Nanobody design against a SnoaL-like domain-containing protein from Actinomycetes

Target: MSAAEVFAQVDRLDPDAMSALLAEDATMVFGNGDPLVGREAILAGNIAFLGYVKGLRHEIRREWTVGDTTVAETDVTYTRRDDKQVTVPAVSIWRVGGDGLITDFRVFYDPAPVFAP

Starting nanobody: QVQLQESGGGLVQAGDSLRLSCAASGRTYLIHRIGWFRQAPGKEREFVAGIKWKSGETHYADFVKGRFTISRDNVKNTVYLQMNSLKPEDTAVYYCAALLLPLRELPEEYFLYWGQGTQVTVSS

This is the structural model for those sequences.
């Protein structure tokens, strides 16, 4: 599953589209945040995310795949609830299981500019 | 959306106890943490205590450690702040607020939904 395929779904801001990429027992971790474990918890977390931003767009800079693991270096543009746009660099890392679904997903970034007053 | 309603504020004497309640309604399954904040006249709002919605894990500001206890009633979707050994400097409007993202940091700007506040006044 390429970075282009993953971020095409993520950028839709549709929790069902995101959930469809994930294994039932998948985990997601954003920055230094608490892990979201299982498809139900991840769905709730993604719905909650929509309360904070109204737009999301990844621009892929570089990508590597080694075995089941993909690393994507991106610039991510958030449209804030006040309609300002904020772009930050982010690295996303995910693993794909034997069924072709994502088993774990991690995002490394600094969220402070997104949530600044 | 999530809605929060504080209650239990009032006028008490120094040394007294008081229990604040924060009733949550709406899409409460989205809540990651509930936090209590307070704002004294002429001061900035400050974090008091927080609790993870699902696990019940708690955090306390250093200035209230040992005197205040935060807890949750899973059936009533209500978070409590038990305040013991109250001091005049605890006088403030107390707010509860909801954090929906799975973040460990608790700055107030990450808390999306806020109650209207309840006044606590501690006289000497």

The site centred on target Asp34, in a loop, and a helical stretch from Ala44 to Tyr52. In the starting design, binder His32, Arg33, Lys52, Pro102 and Arg104 surrounded Asp34, while Leu30 of CDR1 and several CDR3 residues covered the helix and nearby target Phe115. Numbering is sequential along each chain and follows no antibody scheme.

All structures and outcomes here were computed, and none was tested experimentally. Each round mutated the best design so far, called the parent, and was judged against it.

Round 1. With p.Pro102Ile introduced in CDR3, predicted affinity fell sharply. The proline had rested against target Asp34 and Leu36 and shared a backbone-to-backbone hydrogen bond with Asp34. The mutant could not be placed reliably on the target. Isoleucine is also hydrophobic, so the missing property was probably the ring's restraint on the loop backbone.

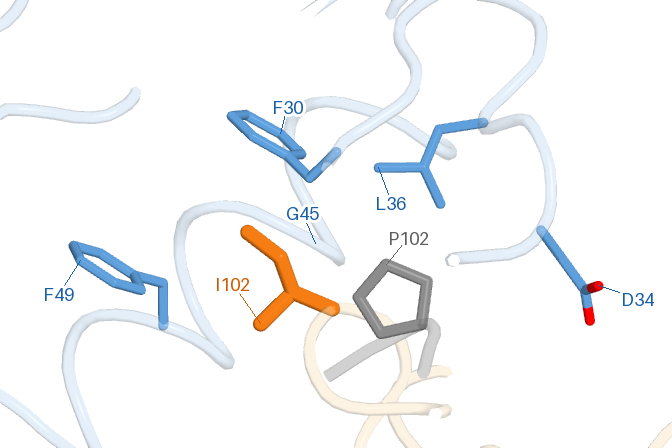
p.Pro102Ile near target Asp34 and Leu36, with the old side chain gray, the new one orange and target residues blue. In every panel, a dashed line is a polar contact in that particular model; a bond that most other predictions lack is treated as absent in the text.

Round 2. For p.Leu99Ile/p.Tyr110Phe/p.Leu112Ile, modelled binding was much lower. In the parent's CDR3, Leu99 had grazed target Tyr52, Tyr110 had hydrogen-bonded to it through the backbone and touched Phe115, and Leu112 had covered Gly51 and Tyr52. Although all three mutations were conservative, no dependable complex emerged, and their effects could not be separated.

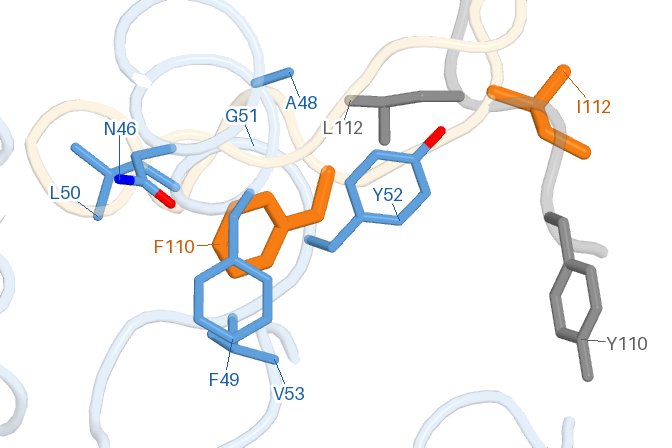
p.Tyr110Phe/p.Leu112Ile, overlaid on the parent's pose, near target Phe49, Gly51 and Tyr52.

Round 3. The CDR1 mutant p.His32Lys had greatly diminished predicted binding. The histidine had lain against target Asp34 and hydrogen-bonded to it. Lysine could in principle pair with that carboxylate, yet the binding mode became uncertain. A flat ring with a hydrogen-bond donor may suit this spot better than a flexible, charged chain.

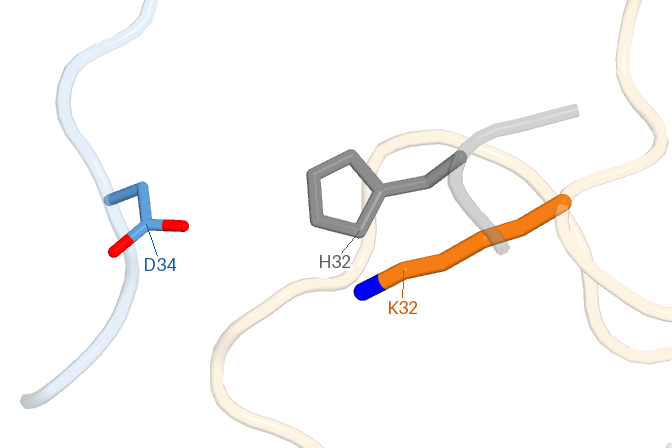
p.His32Lys beside target Asp34.

Round 4. The computed outcome of p.Leu101Gln was a large loss. This CDR3 leucine had nestled among target Phe49, Tyr52 and Phe115, and the mutant had no credible placement. An amide is costly to strip of water, and these aromatic rings probably offered little in return.

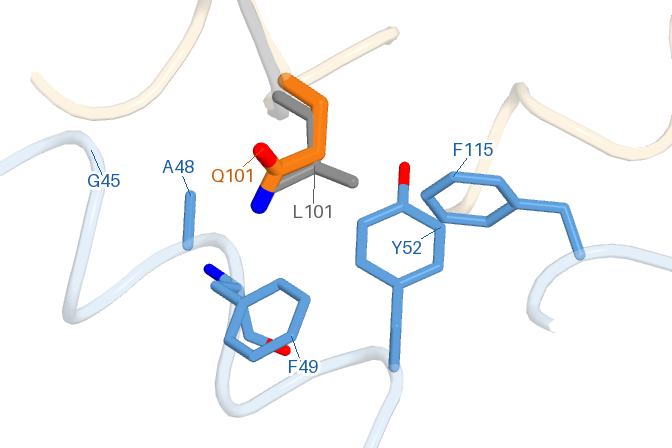
p.Leu101Gln among target Phe49, Tyr52 and Phe115.

Round 5. With p.Leu99Thr introduced, predicted affinity fell, though less steeply than in the preceding rounds. Leu99 had only brushed target Tyr52, so its contacts did little to explain why the mutant's placement became unreliable. Threonine, like the isoleucine of round 2, branches next to the backbone, which may have disturbed the base of CDR3.

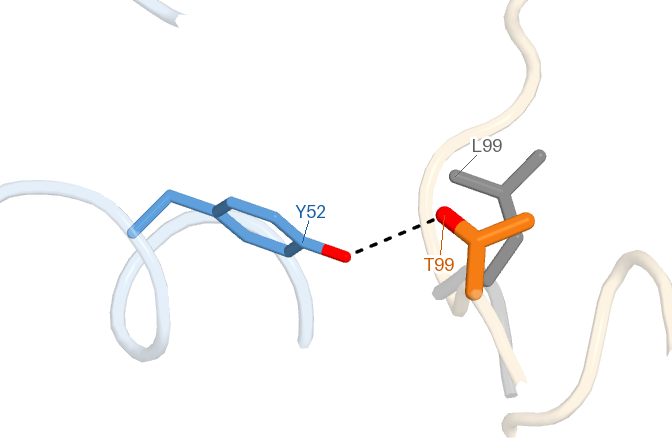
p.Leu99Thr near target Tyr52.

Round 6. For p.Arg27Leu/p.His32Tyr/p.Leu99Met, modelled binding was higher, and this design became the parent. Binder Tyr32 kept both the hydrogen bond and the close contact with target Asp34, consistent with a preference for a donor-bearing ring. Leu27 gave up the arginine's faint contact with target Ile47, and Met99 skimmed target Tyr52 as leucine had. Elsewhere, binder Leu101 gained contact with target Ala48, while binder Arg33 lost its salt bridge to Asp34. The gain could not be assigned to any one mutation.

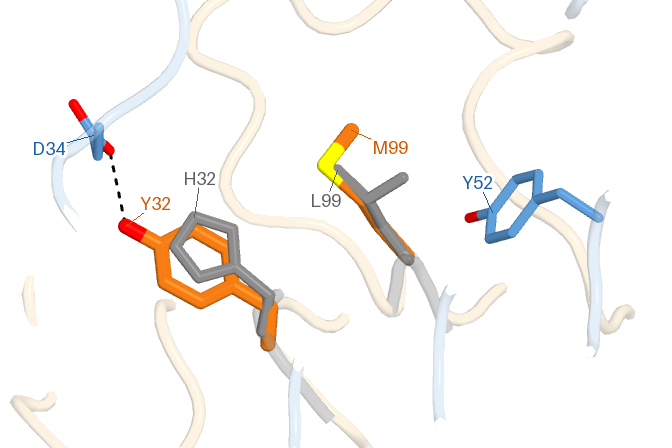
p.His32Tyr/p.Leu99Met with target Asp34 and Tyr52.

Round 7. The CDR2 mutant p.Glu57Ser preserved predicted binding at about the parent's level. Neither side chain made a lasting contact with the target, so the charge there appeared to matter little. The mutation was not carried forward.

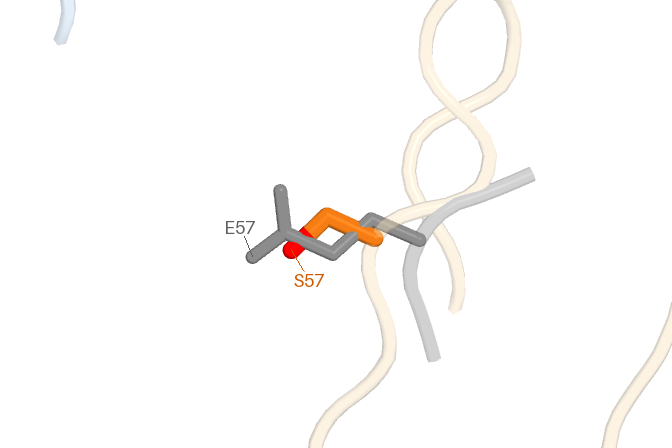
p.Glu57Ser, with no target residue close enough to be drawn.

Round 8. The computed outcome of p.Tyr32Asn/p.Met99Leu/p.Glu109Gln was a large loss. Binder Asn32 no longer engaged target Asp34, and Leu99 remained at the fringe of target Tyr52. In CDR3, Gln109 lay against target Pro117, whereas the glutamate had grazed Phe115. Asparagine's shorter reach was a plausible cause, although it was not tested alone.

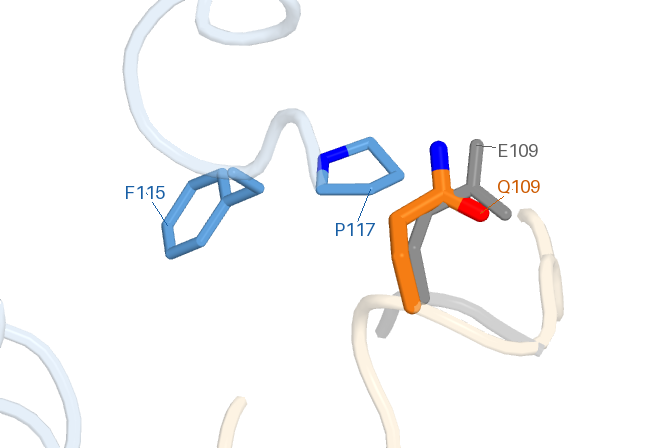
p.Glu109Gln with target Phe115 and Pro117.

Round 9. With p.Tyr29Phe introduced in CDR1, predicted affinity dropped steeply, and the complex could not be modelled with confidence. The tyrosine had made only glancing contact with target Ile47, too little to account for the result. Its hydroxyl, the only group removed, may have helped hold CDR1 in shape.

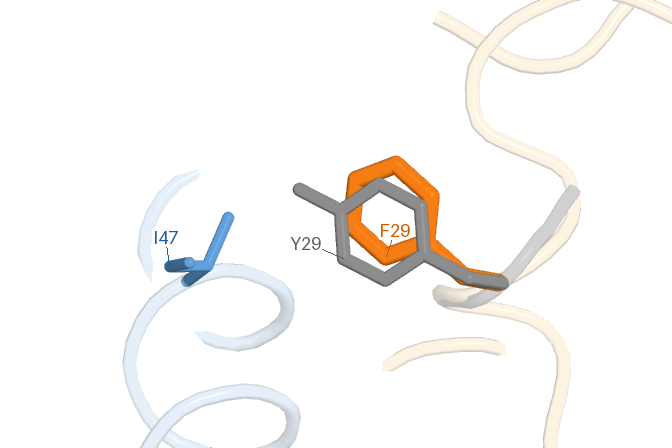
p.Tyr29Phe, overlaid on the parent's pose, near target Ile47.

Round 10. For p.Pro107Phe, modelled binding was higher, and the mutant became the parent. Neither residue at this CDR3 position touched the target consistently, but binder Arg104 gained a hydrogen bond to the backbone of target Asn32. The benefit was probably indirect, perhaps through a change in how the loop settled.

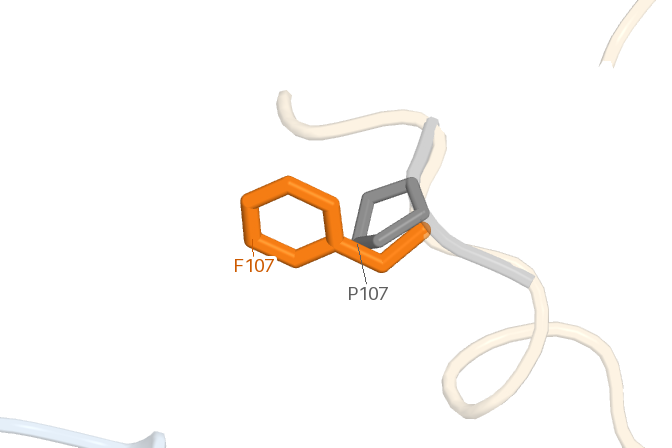
p.Pro107Phe, with no target residue within drawing range.

Round 11. Mutant p.Leu112Asp showed severely diminished predicted binding. The aspartate hydrogen-bonded to target Tyr52 but gave up the leucine's nonpolar contact with Gly51 and Tyr52. Binder Leu100 lost its backbone hydrogen bond to Tyr52, and Pro102 its packing against target Asp34. Binder Arg104 moved its hydrogen bond from the backbone of target Asn32 to that of Gly33. Salt bridges formed from binder Arg33 and Lys54 to target Asp34 and Glu40, respectively, but apparently could not compensate for the disturbed CDR3.

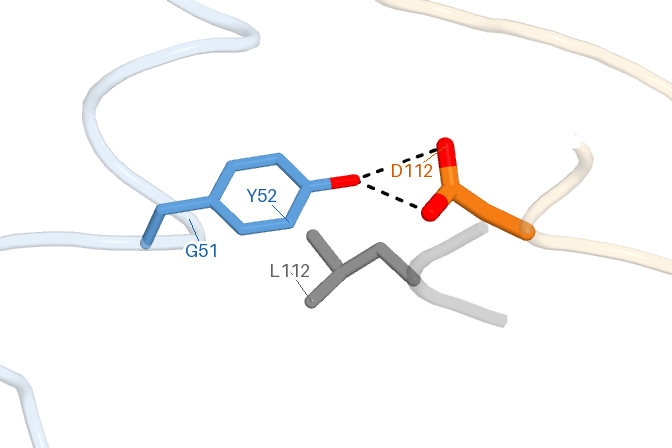
p.Leu112Asp with target Gly51 and Tyr52.

Round 12. The computed outcome of p.Tyr29Lys/p.Leu100Tyr/p.Leu112Ala was a large loss, with no trustworthy binding mode. In the parent, Tyr29 had touched target Ala44, Leu100 had covered Ala48 and Tyr52 and bonded to the latter through its backbone, and Leu112 had covered Gly51 and Tyr52. Added charge, extra bulk or a shortened side chain could each have spoiled the fit to this helix.

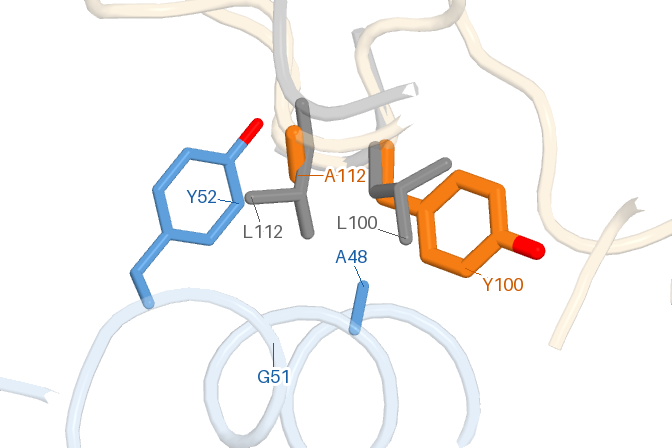
p.Leu100Tyr/p.Leu112Ala with target Ala48, Gly51 and Tyr52.

Round 13. With p.Leu103Phe introduced in CDR3, predicted affinity rose, and the mutant became the parent. The leucine had scarcely reached target Phe115, whereas the phenylalanine sat against both Tyr52 and Phe115. Binder Leu101 exchanged its contacts with target Ala48 and Phe115 for one with Gly45, and binder Arg104 gained contact with target Gly33. The larger ring probably filled this aromatic patch more completely.

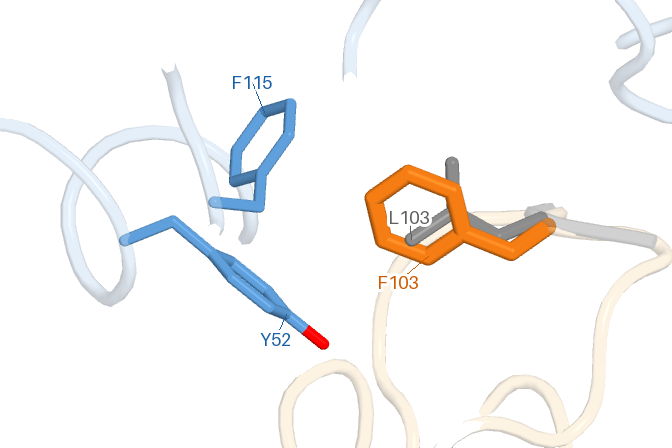
p.Leu103Phe with target Tyr52 and Phe115.

Round 14. For p.Glu109Ser, modelled binding was essentially steady. The serine kept the contact with target Pro117 and added a hydrogen bond to the backbone of Phe115, which binder Leu101 also touched again. A hydrogen bond at the rim may gain little over one made with water. The parent was retained.

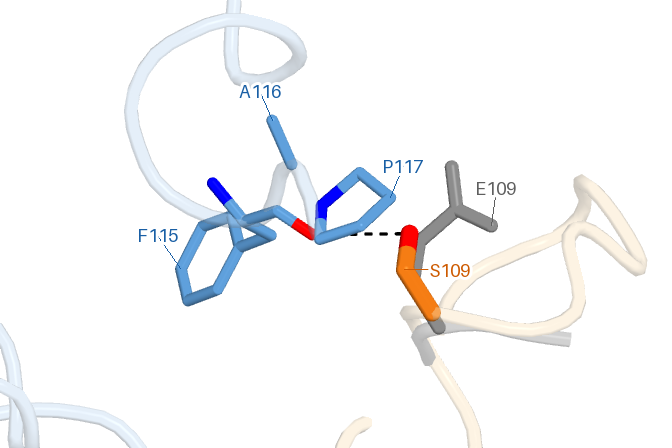
p.Glu109Ser with target Phe115, Ala116 and Pro117.

Round 15. Mutant p.Tyr32His/p.Met99Asn/p.Phe103Trp had diminished predicted binding and was not kept. Binder His32 maintained the interactions with target Asp34, and Asn99 replaced a faint contact with target Tyr52 by a hydrogen bond. Trp103 reached target Phe30, Gly33, Pro111 and Phe115 but left Tyr52. Binder Leu101 traded target Gly45 for Ala48 and Phe115, and Arg104 lost its bond to the backbone of target Asn32. The indole may have been too bulky, but the other two mutations could equally have been responsible.

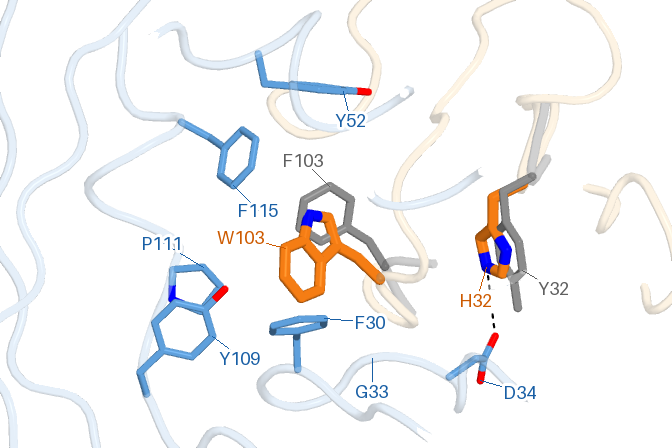
p.Phe103Trp/p.Tyr32His with target Phe30, Gly33, Asp34, Tyr52, Pro111 and Phe115.

The best design came from round 13 and carried p.Arg27Leu/p.His32Tyr/p.Leu99Met/p.Leu103Phe/p.Pro107Phe. Its interface was modelled with confidence, and its predicted binding was far better than that of the starting nanobody.

Final nanobody: QVQLQESGGGLVQAGDSLRLSCAASGLTYLIYRIGWFRQAPGKEREFVAGIKWKSGETHYADFVKGRFTISRDNVKNTVYLQMNSLKPEDTAVYYCAAMLLPFRELFEEYFLYWGQGTQVTVSS

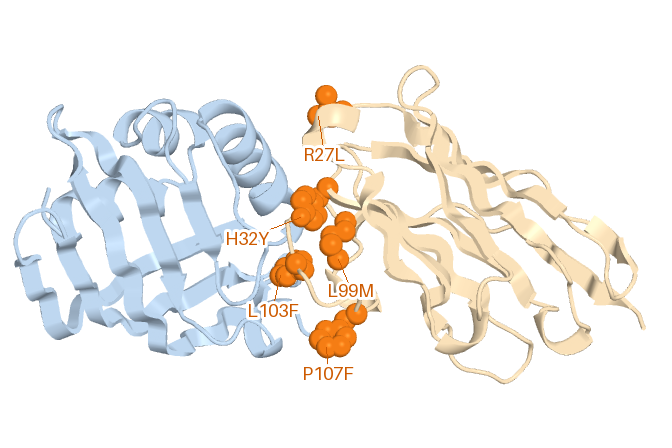
The final complex, with the target pale blue, the binder pale orange and side chains that differ from the start as orange spheres.

At the target's Asn32 to Leu36 loop, the predictions favored a donor-bearing ring at binder position 32, tyrosine in the best design, and proline at 102, both engaging Asp34. Binder Lys52 supplied a salt bridge to Asp34, and binder Arg104 and Glu105 hydrogen-bonded to target Asn32.

Along the target helix and Phe115, they favored hydrophobic cover from binder Leu30, Leu100, Leu101, Phe103, Tyr110 and Leu112, with backbone hydrogen bonds from Leu100 and Tyr110 to target Tyr52. Binder Tyr29 and Phe107 were also preferred despite little direct contact, while positions 57 and 109 tolerated serine.

The predictions argued against polar side chains at binder positions 101 and 112, lysine at 32, threonine at 99, and removing the Pro102 ring or the Tyr29 hydroxyl. Extra hydrogen bonds and salt bridges did not make up for lost hydrophobic fit.